# Side-chain preferences of a nanobody against a phage head-tail adapter protein

The nanobody covered a surface of the Bacillota phage head-tail adapter protein made up of a helical stretch, a set of strands bearing aromatic and basic side chains, and an acidic patch around a loop. Every structure and binding outcome described here was predicted by computation, and none was measured in an assay.

Target sequence: MAKNNNGKIFVERETFEKNGRTFFSYFIKGVIRGKDVKVAVVPPDKGGYTVLDIVFGNEMSAELILKPYEIKDEATGRVIAGNSYAVQSVDEDGEIYECSVKPYRNSDKALLAMLVKRAA

Starting nanobody sequence: EVQLLESGGGEVQPGGSLRLSCAASGFKFRRYDMSWYRQAPGKQREWVSTIYIGGITEYAESVKGRFTISRDNAKNTLYLQMSSLRAEDTAVYYCARAKYAGSGPTDEEDYDVWGQGTLVTVKP

Computed backbone of the complex, before any changes:
Amino acid sequence: MAKNNNGKIFVERETFEKNGRTFFSYFIKGVIRGKDVKVAVVPPDKGGYTVLDIVFGNEMSAELILKPYEIKDEATGRVIAGNSYAVQSVDEDGEIYECSVKPYRNSDKALLAMLVKRAA
Amino acid sequence: EVQLLESGGGEVQPGGSLRLSCAASGFKFRRYDMSWYRQAPGKQREWVSTIYIGGITEYAESVKGRFTISRDNAKNTLYLQMSSLRAEDTAVYYCARAKYAGSGPTDEEDYDVWGQGTLVTVKP
């Protein structure tokens, strides 16, 4: 029987250089069927990079969760609903650090889906 | 109240050393990238060094090999160890808190909290 961590993940940061400047890329690590997996992820903005960096740099545990969203088209009244992946961590003071992420490679969507916390 | 307070400036002979400190209060220091900037008389403020969350460091070319940035998250303090000082290092030195982590350190508008500065004078 394969063993998953039920959404428990860690954030890793790797360094690369471009034009003499330091840049960071971010990964989600977790366990699928007893094996460690590592998935490159991208948040939508600077706030998301900040959340991932805080979680990484403070060695915080985190969870990968599905977050529902709805988008209402004001012109038509149509509602588009869906889910996005989010990294969420809570610090010792109860402060929530959360950001949406997408897999860097479209081919990794299935891996990311398997790392998501399931309802009890 | 969010504050940064520099100290450790003074007069030094060429080739000498100084250690600057920046005491942080009012925010979770460990959650921010931190930088040193400096401003010489009549010049624009220039970036000196950044220490990222997690400890990676980056330096302006003019100070590489002579300056070392460090932080003590338990004491909420940023440091700049300066050695082999030269006349062109004479400036007011400022510590600054980055608005966003992971973004790269070079534009002043990316920093939302600044200290008052500490003067370093390298005598001729």

Residues are numbered sequentially along each chain, without an antibody scheme. In the starting model, CDR1 faced the acidic patch, while CDR2 and CDR3 lay across the helical stretch and strands. Each design was compared with the parent sequence, meaning the best one up to that point.

## K28->M

The CDR1 edit K28->M was predicted to be severely damaging. The lysine had formed salt bridges with target D91, D93 and E95, whereas the methionine design could not be placed reliably. Methionine has similar reach but no charge, which suggests that the acidic patch needed a positive partner.

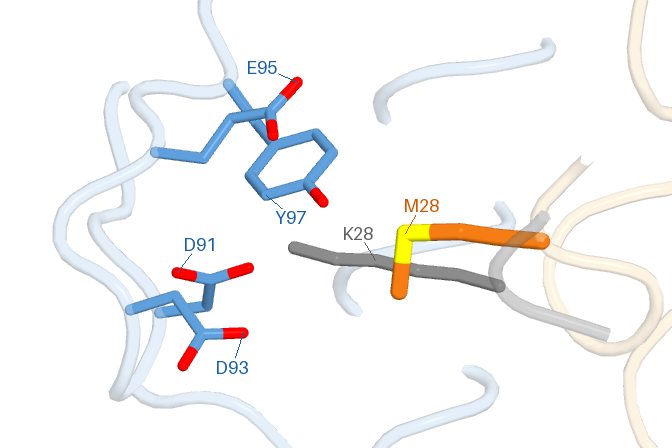
K28->M beside target D91, D93 and E95, with the old side chain gray, the new one orange and target residues blue. Only one of the repeated predictions is pictured each time, with dashes for its possible hydrogen bonds; the text goes by what most predictions agree on, which may be fewer bonds.

## Y100->F/G104->L

With Y100->F/G104->L in CDR3, predicted binding was much weaker. Binder Y100 had rested against target K46, and binder G104 had grazed target R21; afterwards, no dependable complex emerged. Either the lost hydroxyl or the bulk replacing a flexible glycine could have been responsible.

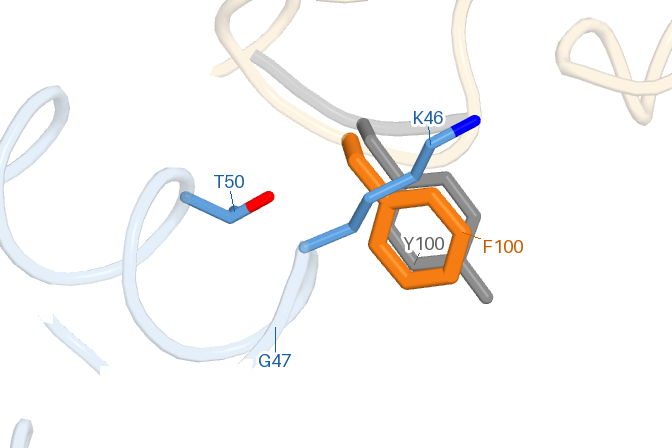
Y100->F near target K46, G47 and T50.

## Y52->H/T106->W

The Y52->H/T106->W design was predicted to bind better and became the parent sequence. In CDR2, histidine kept the tyrosine's packing against target F24. In CDR3, tryptophan lay against target R21, where threonine had made no lasting contact. Binder G102 gained a backbone hydrogen bond to target D53, while target R21 lost its salt bridge to binder E58 and its packing with binder P105. An indole ring suits an arginine, but neither edit could be credited alone.

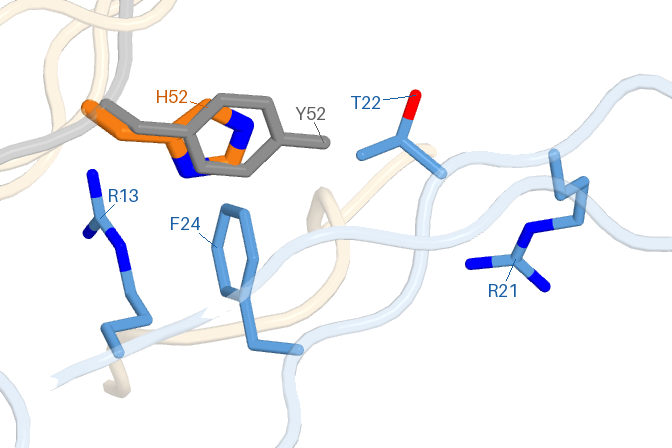
Y52->H with target R13, R21, T22 and F24.

## H52->Y/G54->S

Combining H52->Y/G54->S in CDR2 was predicted to be highly damaging. Binder H52 had contacted target F24, and binder G54 had just reached target R13 and G57; the new design had no trustworthy placement. Since tyrosine had fitted in the starting design, crowding by serine was a plausible, though unisolated, cause.

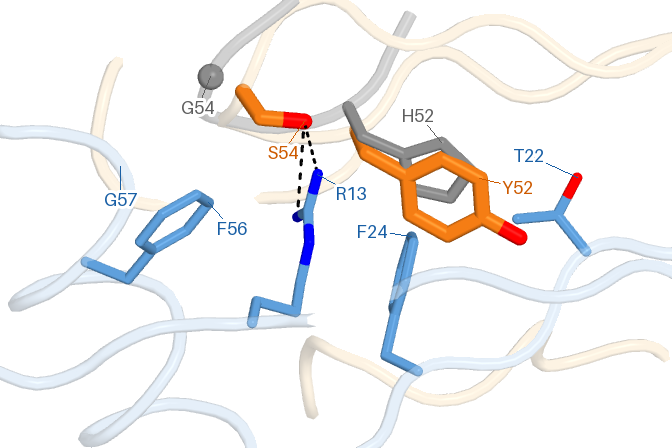
H52->Y/G54->S among target R13, F24, F56 and G57.

## A101->M

Predicted binding fell sharply with A101->M in CDR3. Alanine had nestled against target T50 and D53, with a backbone hydrogen bond to T50. Methionine left the binding arrangement uncertain, probably because its long side chain could not fit so near the helix.

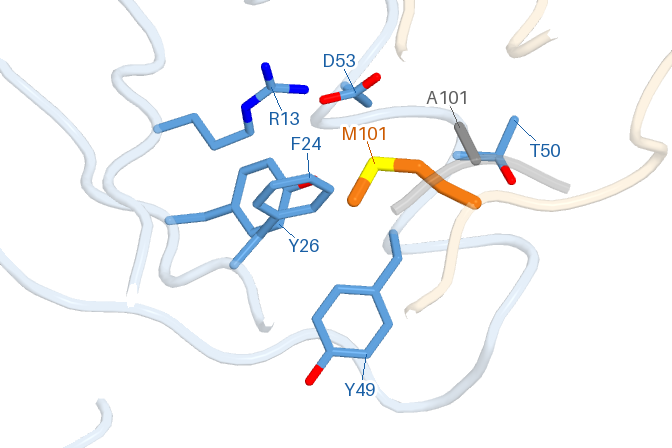
A101->M with target Y26, Y49, T50 and D53.

## R30->S

The CDR1 edit R30->S was predicted to be strongly advantageous and was carried forward. Arginine had packed against target N58 and formed a salt bridge with target E92. Serine instead made backbone and side-chain hydrogen bonds to N58. A compact polar residue apparently suited this spot better than a long, flexible charged one, and binder R31 paired with target E92 in the new parent sequence.

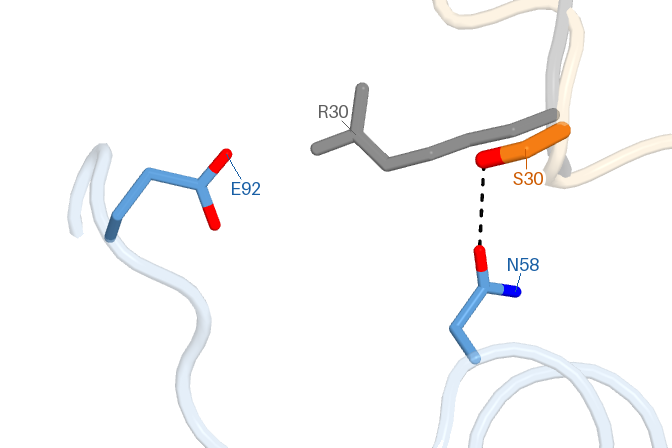
R30->S beside target N58 and E92.

## S103->Y/D110->W

The design carrying S103->Y/D110->W in CDR3 was predicted to bind worse. Binder residue 103 exchanged contacts with target F23 and F24 for one with Y49, and tryptophan packed against target K46, which aspartate had only brushed. Binder E58 also gained a hydrogen bond to target T22, and binder W106 regained contact with target R21. These additions did not explain the decline, although leaving the phenylalanines may have contributed.

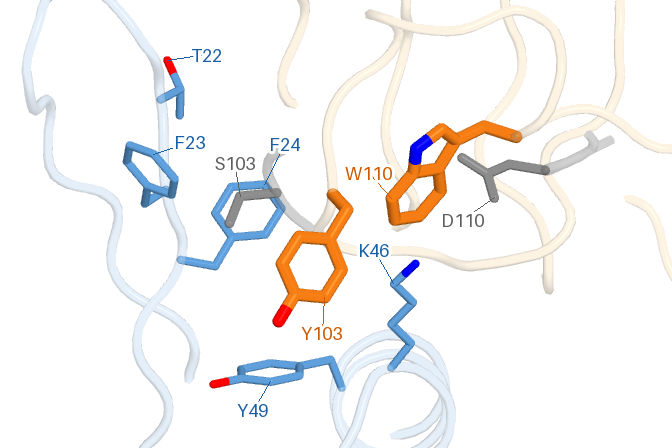
S103->Y/D110->W with target F23, F24, K46 and Y49.

## A101->V

A101->V made predicted binding far weaker. Alanine's close fit against target T50 and D53 gave way to an unreliable model. Together with the methionine result, this suggested that the CDR3 position had little room even for a short branched side chain.

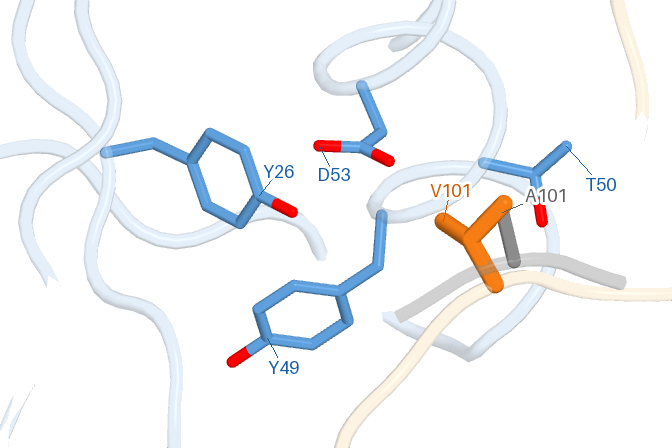
A101->V near target Y26, Y49, T50 and D53.

## H52->K/W106->T

The pair H52->K/W106->T was predicted to be tolerated, with no clear gain, so the parent sequence was retained. Lysine packed against target F24 as histidine had, presumably through its aliphatic stem. Binder W106 had no persistent contact in this parent sequence, nor did its replacement, while binder P105 returned to target R21. Neither edited position appeared to require a ring.

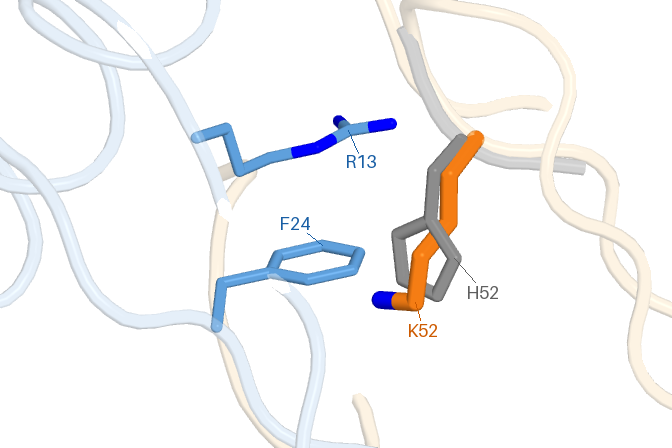
H52->K beside target R13 and F24.

## I53->P

The I53->P design was predicted to bind much worse. This CDR2 isoleucine had lain against target D53, I54 and G57 and made a backbone hydrogen bond to target R13. No credible complex was obtained with proline, which probably both reduced the packing surface and constrained the loop.

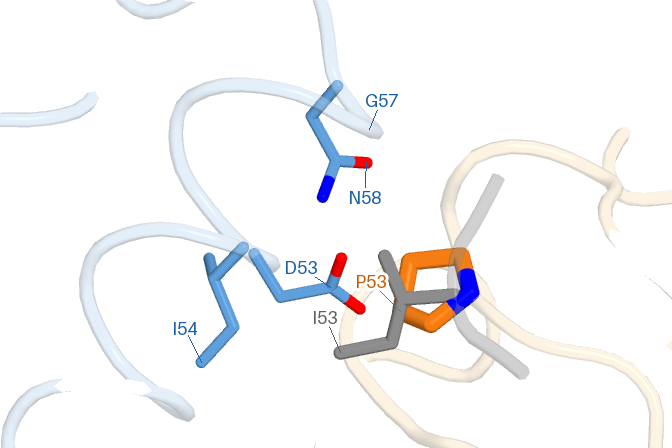
I53->P with target D53, I54, G57 and N58.

## I56->M/S103->V

Predicted binding was essentially unchanged by I56->M/S103->V, and the edits were not kept. In CDR2, methionine preserved isoleucine's contact with target F24 but not with T15. In CDR3, valine only skimmed target F24, whereas serine had packed against F23 and F24. Some packing along these strands therefore seemed dispensable.

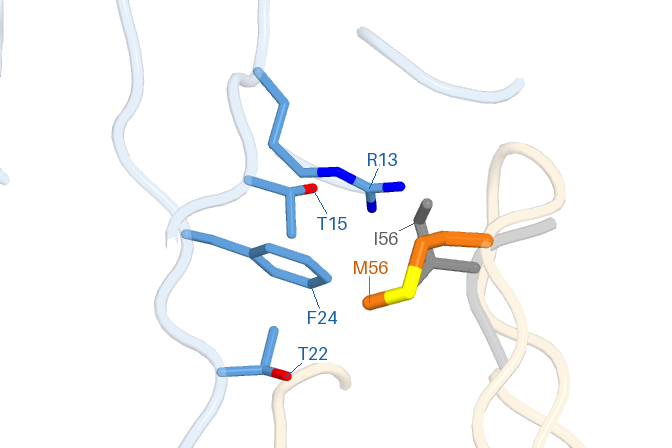
I56->M near target R13, T15, T22 and F24.

## S30->D/G54->N

Together, S30->D/G54->N were predicted to be very damaging. Aspartate kept the backbone hydrogen bond to target N58 but lost serine's side-chain bond. Asparagine hydrogen-bonded to target R13 and packed against F56, where glycine had made only glancing contacts. The nanobody shifted: its I53 lost target R13 and D53, and its I56 lost target F24. The new contacts seemingly came at the expense of established ones.

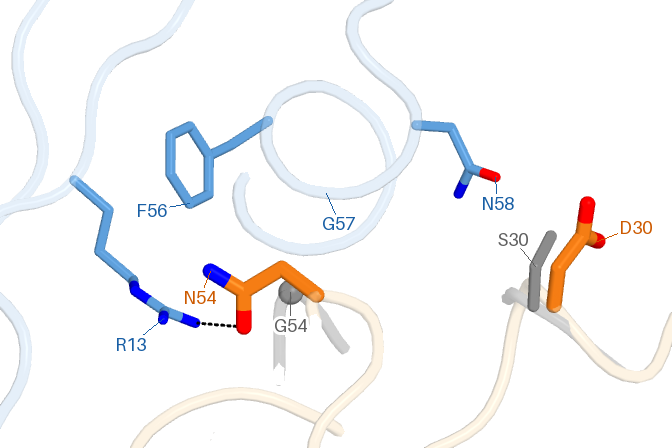
S30->D/G54->N among target R13, F56, G57 and N58.

## I53->P/G54->K

With I53->P/G54->K in CDR2, predicted binding was far weaker. The original residues had sat by target R13 and the helical stretch, but the new design's position was uncertain. Proline alone had already had this effect, so the contribution of lysine could not be judged.

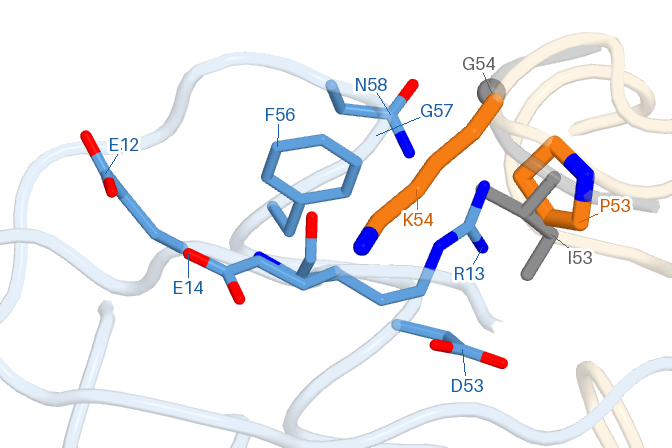
I53->P/G54->K laid onto the pose of the parent sequence, near target R13, D53, F56 and G57.

## Y100->T

The CDR3 edit Y100->T was predicted to be markedly damaging. Tyrosine had covered target K46 and G47, whereas threonine scarcely reached target K46 and T50. A broad ring can lie along a lysine's hydrocarbon chain, and threonine was probably too short to replace that surface.

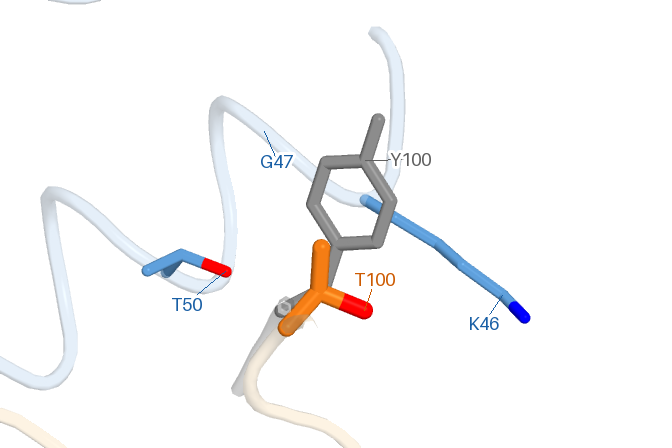
Y100->T beside target K46, G47 and T50.

## G54->S

On its own, G54->S gave weaker predicted binding. Glycine had lightly touched target R13 and G57, and serine formed a hydrogen bond to R13. Binder A101 gained a backbone-to-backbone bond with target T50, but binder I53 lost its backbone bond to target R13 and its packing against target D53. Even a small side chain here appeared to unseat its CDR2 neighbor.

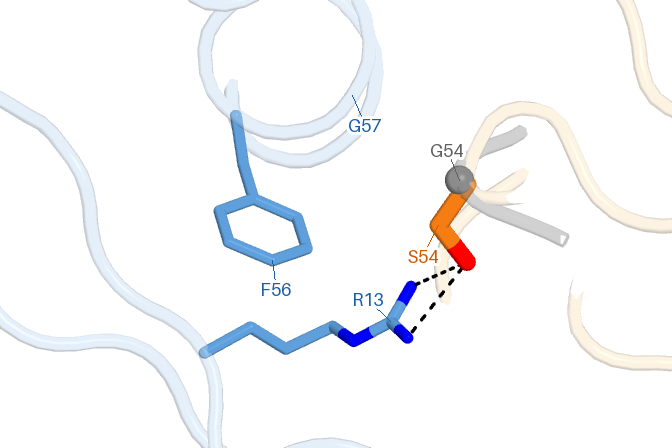
G54->S with target R13, F56 and G57.

## R31->Y/I53->L

The R31->Y/I53->L design was predicted to bind about as well as the parent sequence, which stayed in place. In CDR1, arginine had packed against target I54, formed salt bridges with D91 and E92, and hydrogen-bonded to Y97. Tyrosine packed against target I54, N58 and Y97 and hydrogen-bonded to D91, perhaps offsetting the lost charge. In CDR2, leucine retained isoleucine's contacts except that with target G57.

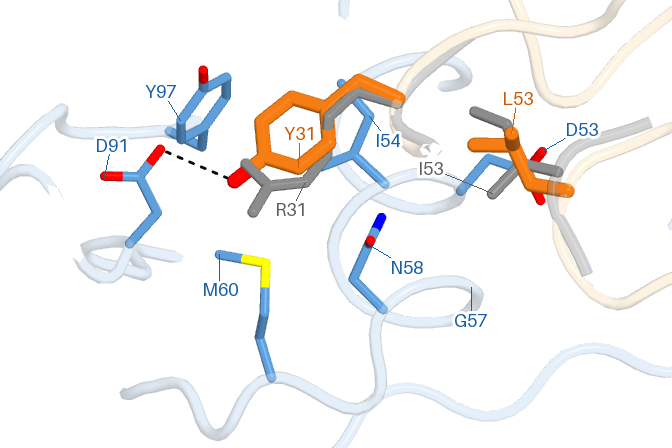
R31->Y/I53->L among target D53, I54, N58, D91 and Y97.

## K28->N/R31->L

Predicted binding dropped steeply with K28->N/R31->L. Both CDR1 residues had formed salt bridges with the target's acidic patch, and their neutral replacements yielded no well-defined complex. This agreed with a need for charge at binder position 28, although leucine's share was not isolated.

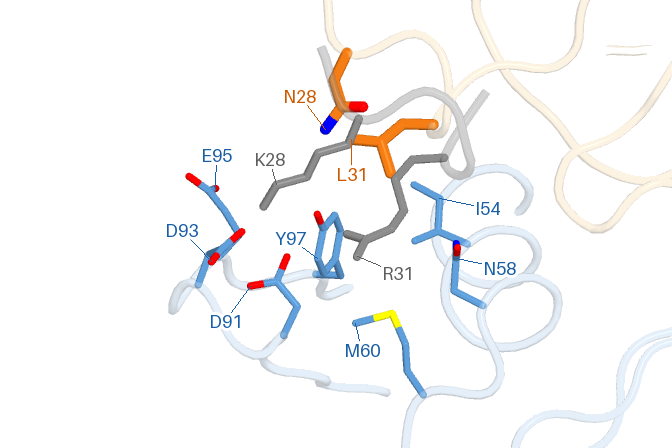
K28->N/R31->L near target I54, D91, D93, E95 and Y97.

## I56->P/Y100->V

The I56->P/Y100->V design was predicted to bind far worse. In CDR2, proline kept contact with target F24 and exchanged T15 for R13. In CDR3, valine still met target K46 but lost G47. New hydrogen bonds from binder E58 to the backbone of target T22, and from binder S103 to target R21, evidently did not compensate. Losing the tyrosine was a likely cause, though proline may also have strained its loop.

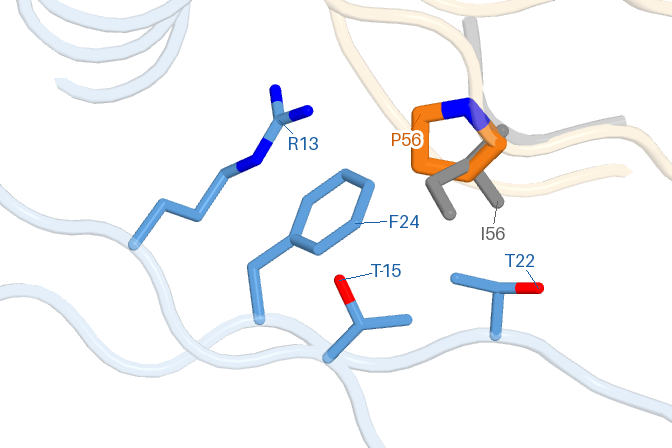
I56->P with target R13, T15, T22 and F24.

## The preferred design and what the target favored

The best design carried R30->S/Y52->H/T106->W. It was predicted to bind far better than the starting nanobody, and its interface was modelled with confidence.

Final nanobody sequence: EVQLLESGGGEVQPGGSLRLSCAASGFKFSRYDMSWYRQAPGKQREWVSTIHIGGITEYAESVKGRFTISRDNAKNTLYLQMSSLRAEDTAVYYCARAKYAGSGPWDEEDYDVWGQGTLVTVKP

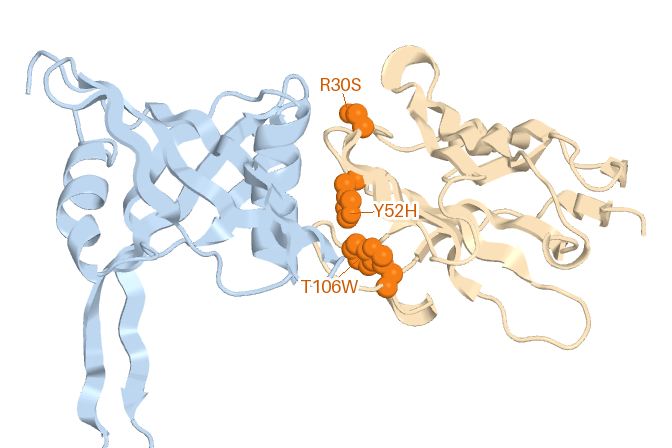
The whole final complex, with the target pale blue, the binder pale orange and side chains that differ from the start as orange spheres.

In CDR1, the predictions favored a positive charge at position 28, facing target D91, D93 and E95, and a small hydrogen-bonding serine at 30, facing target N58. Along the target's helical stretch, they favored a branched aliphatic residue at binder position 53, glycine at 54, tyrosine at 100 and alanine at 101. Backbone hydrogen bonds to target R13, T50 and D53 accompanied this close fit.

Binder positions 31, 52, 56, 103 and 106 each accepted an alternative, although only in paired edits. The changes to avoid, on these predictions, were neutralizing binder K28, placing proline at 53, enlarging G54 or A101, and shrinking Y100. Added contacts brought no predicted benefit when they displaced the binder's I53 from the target.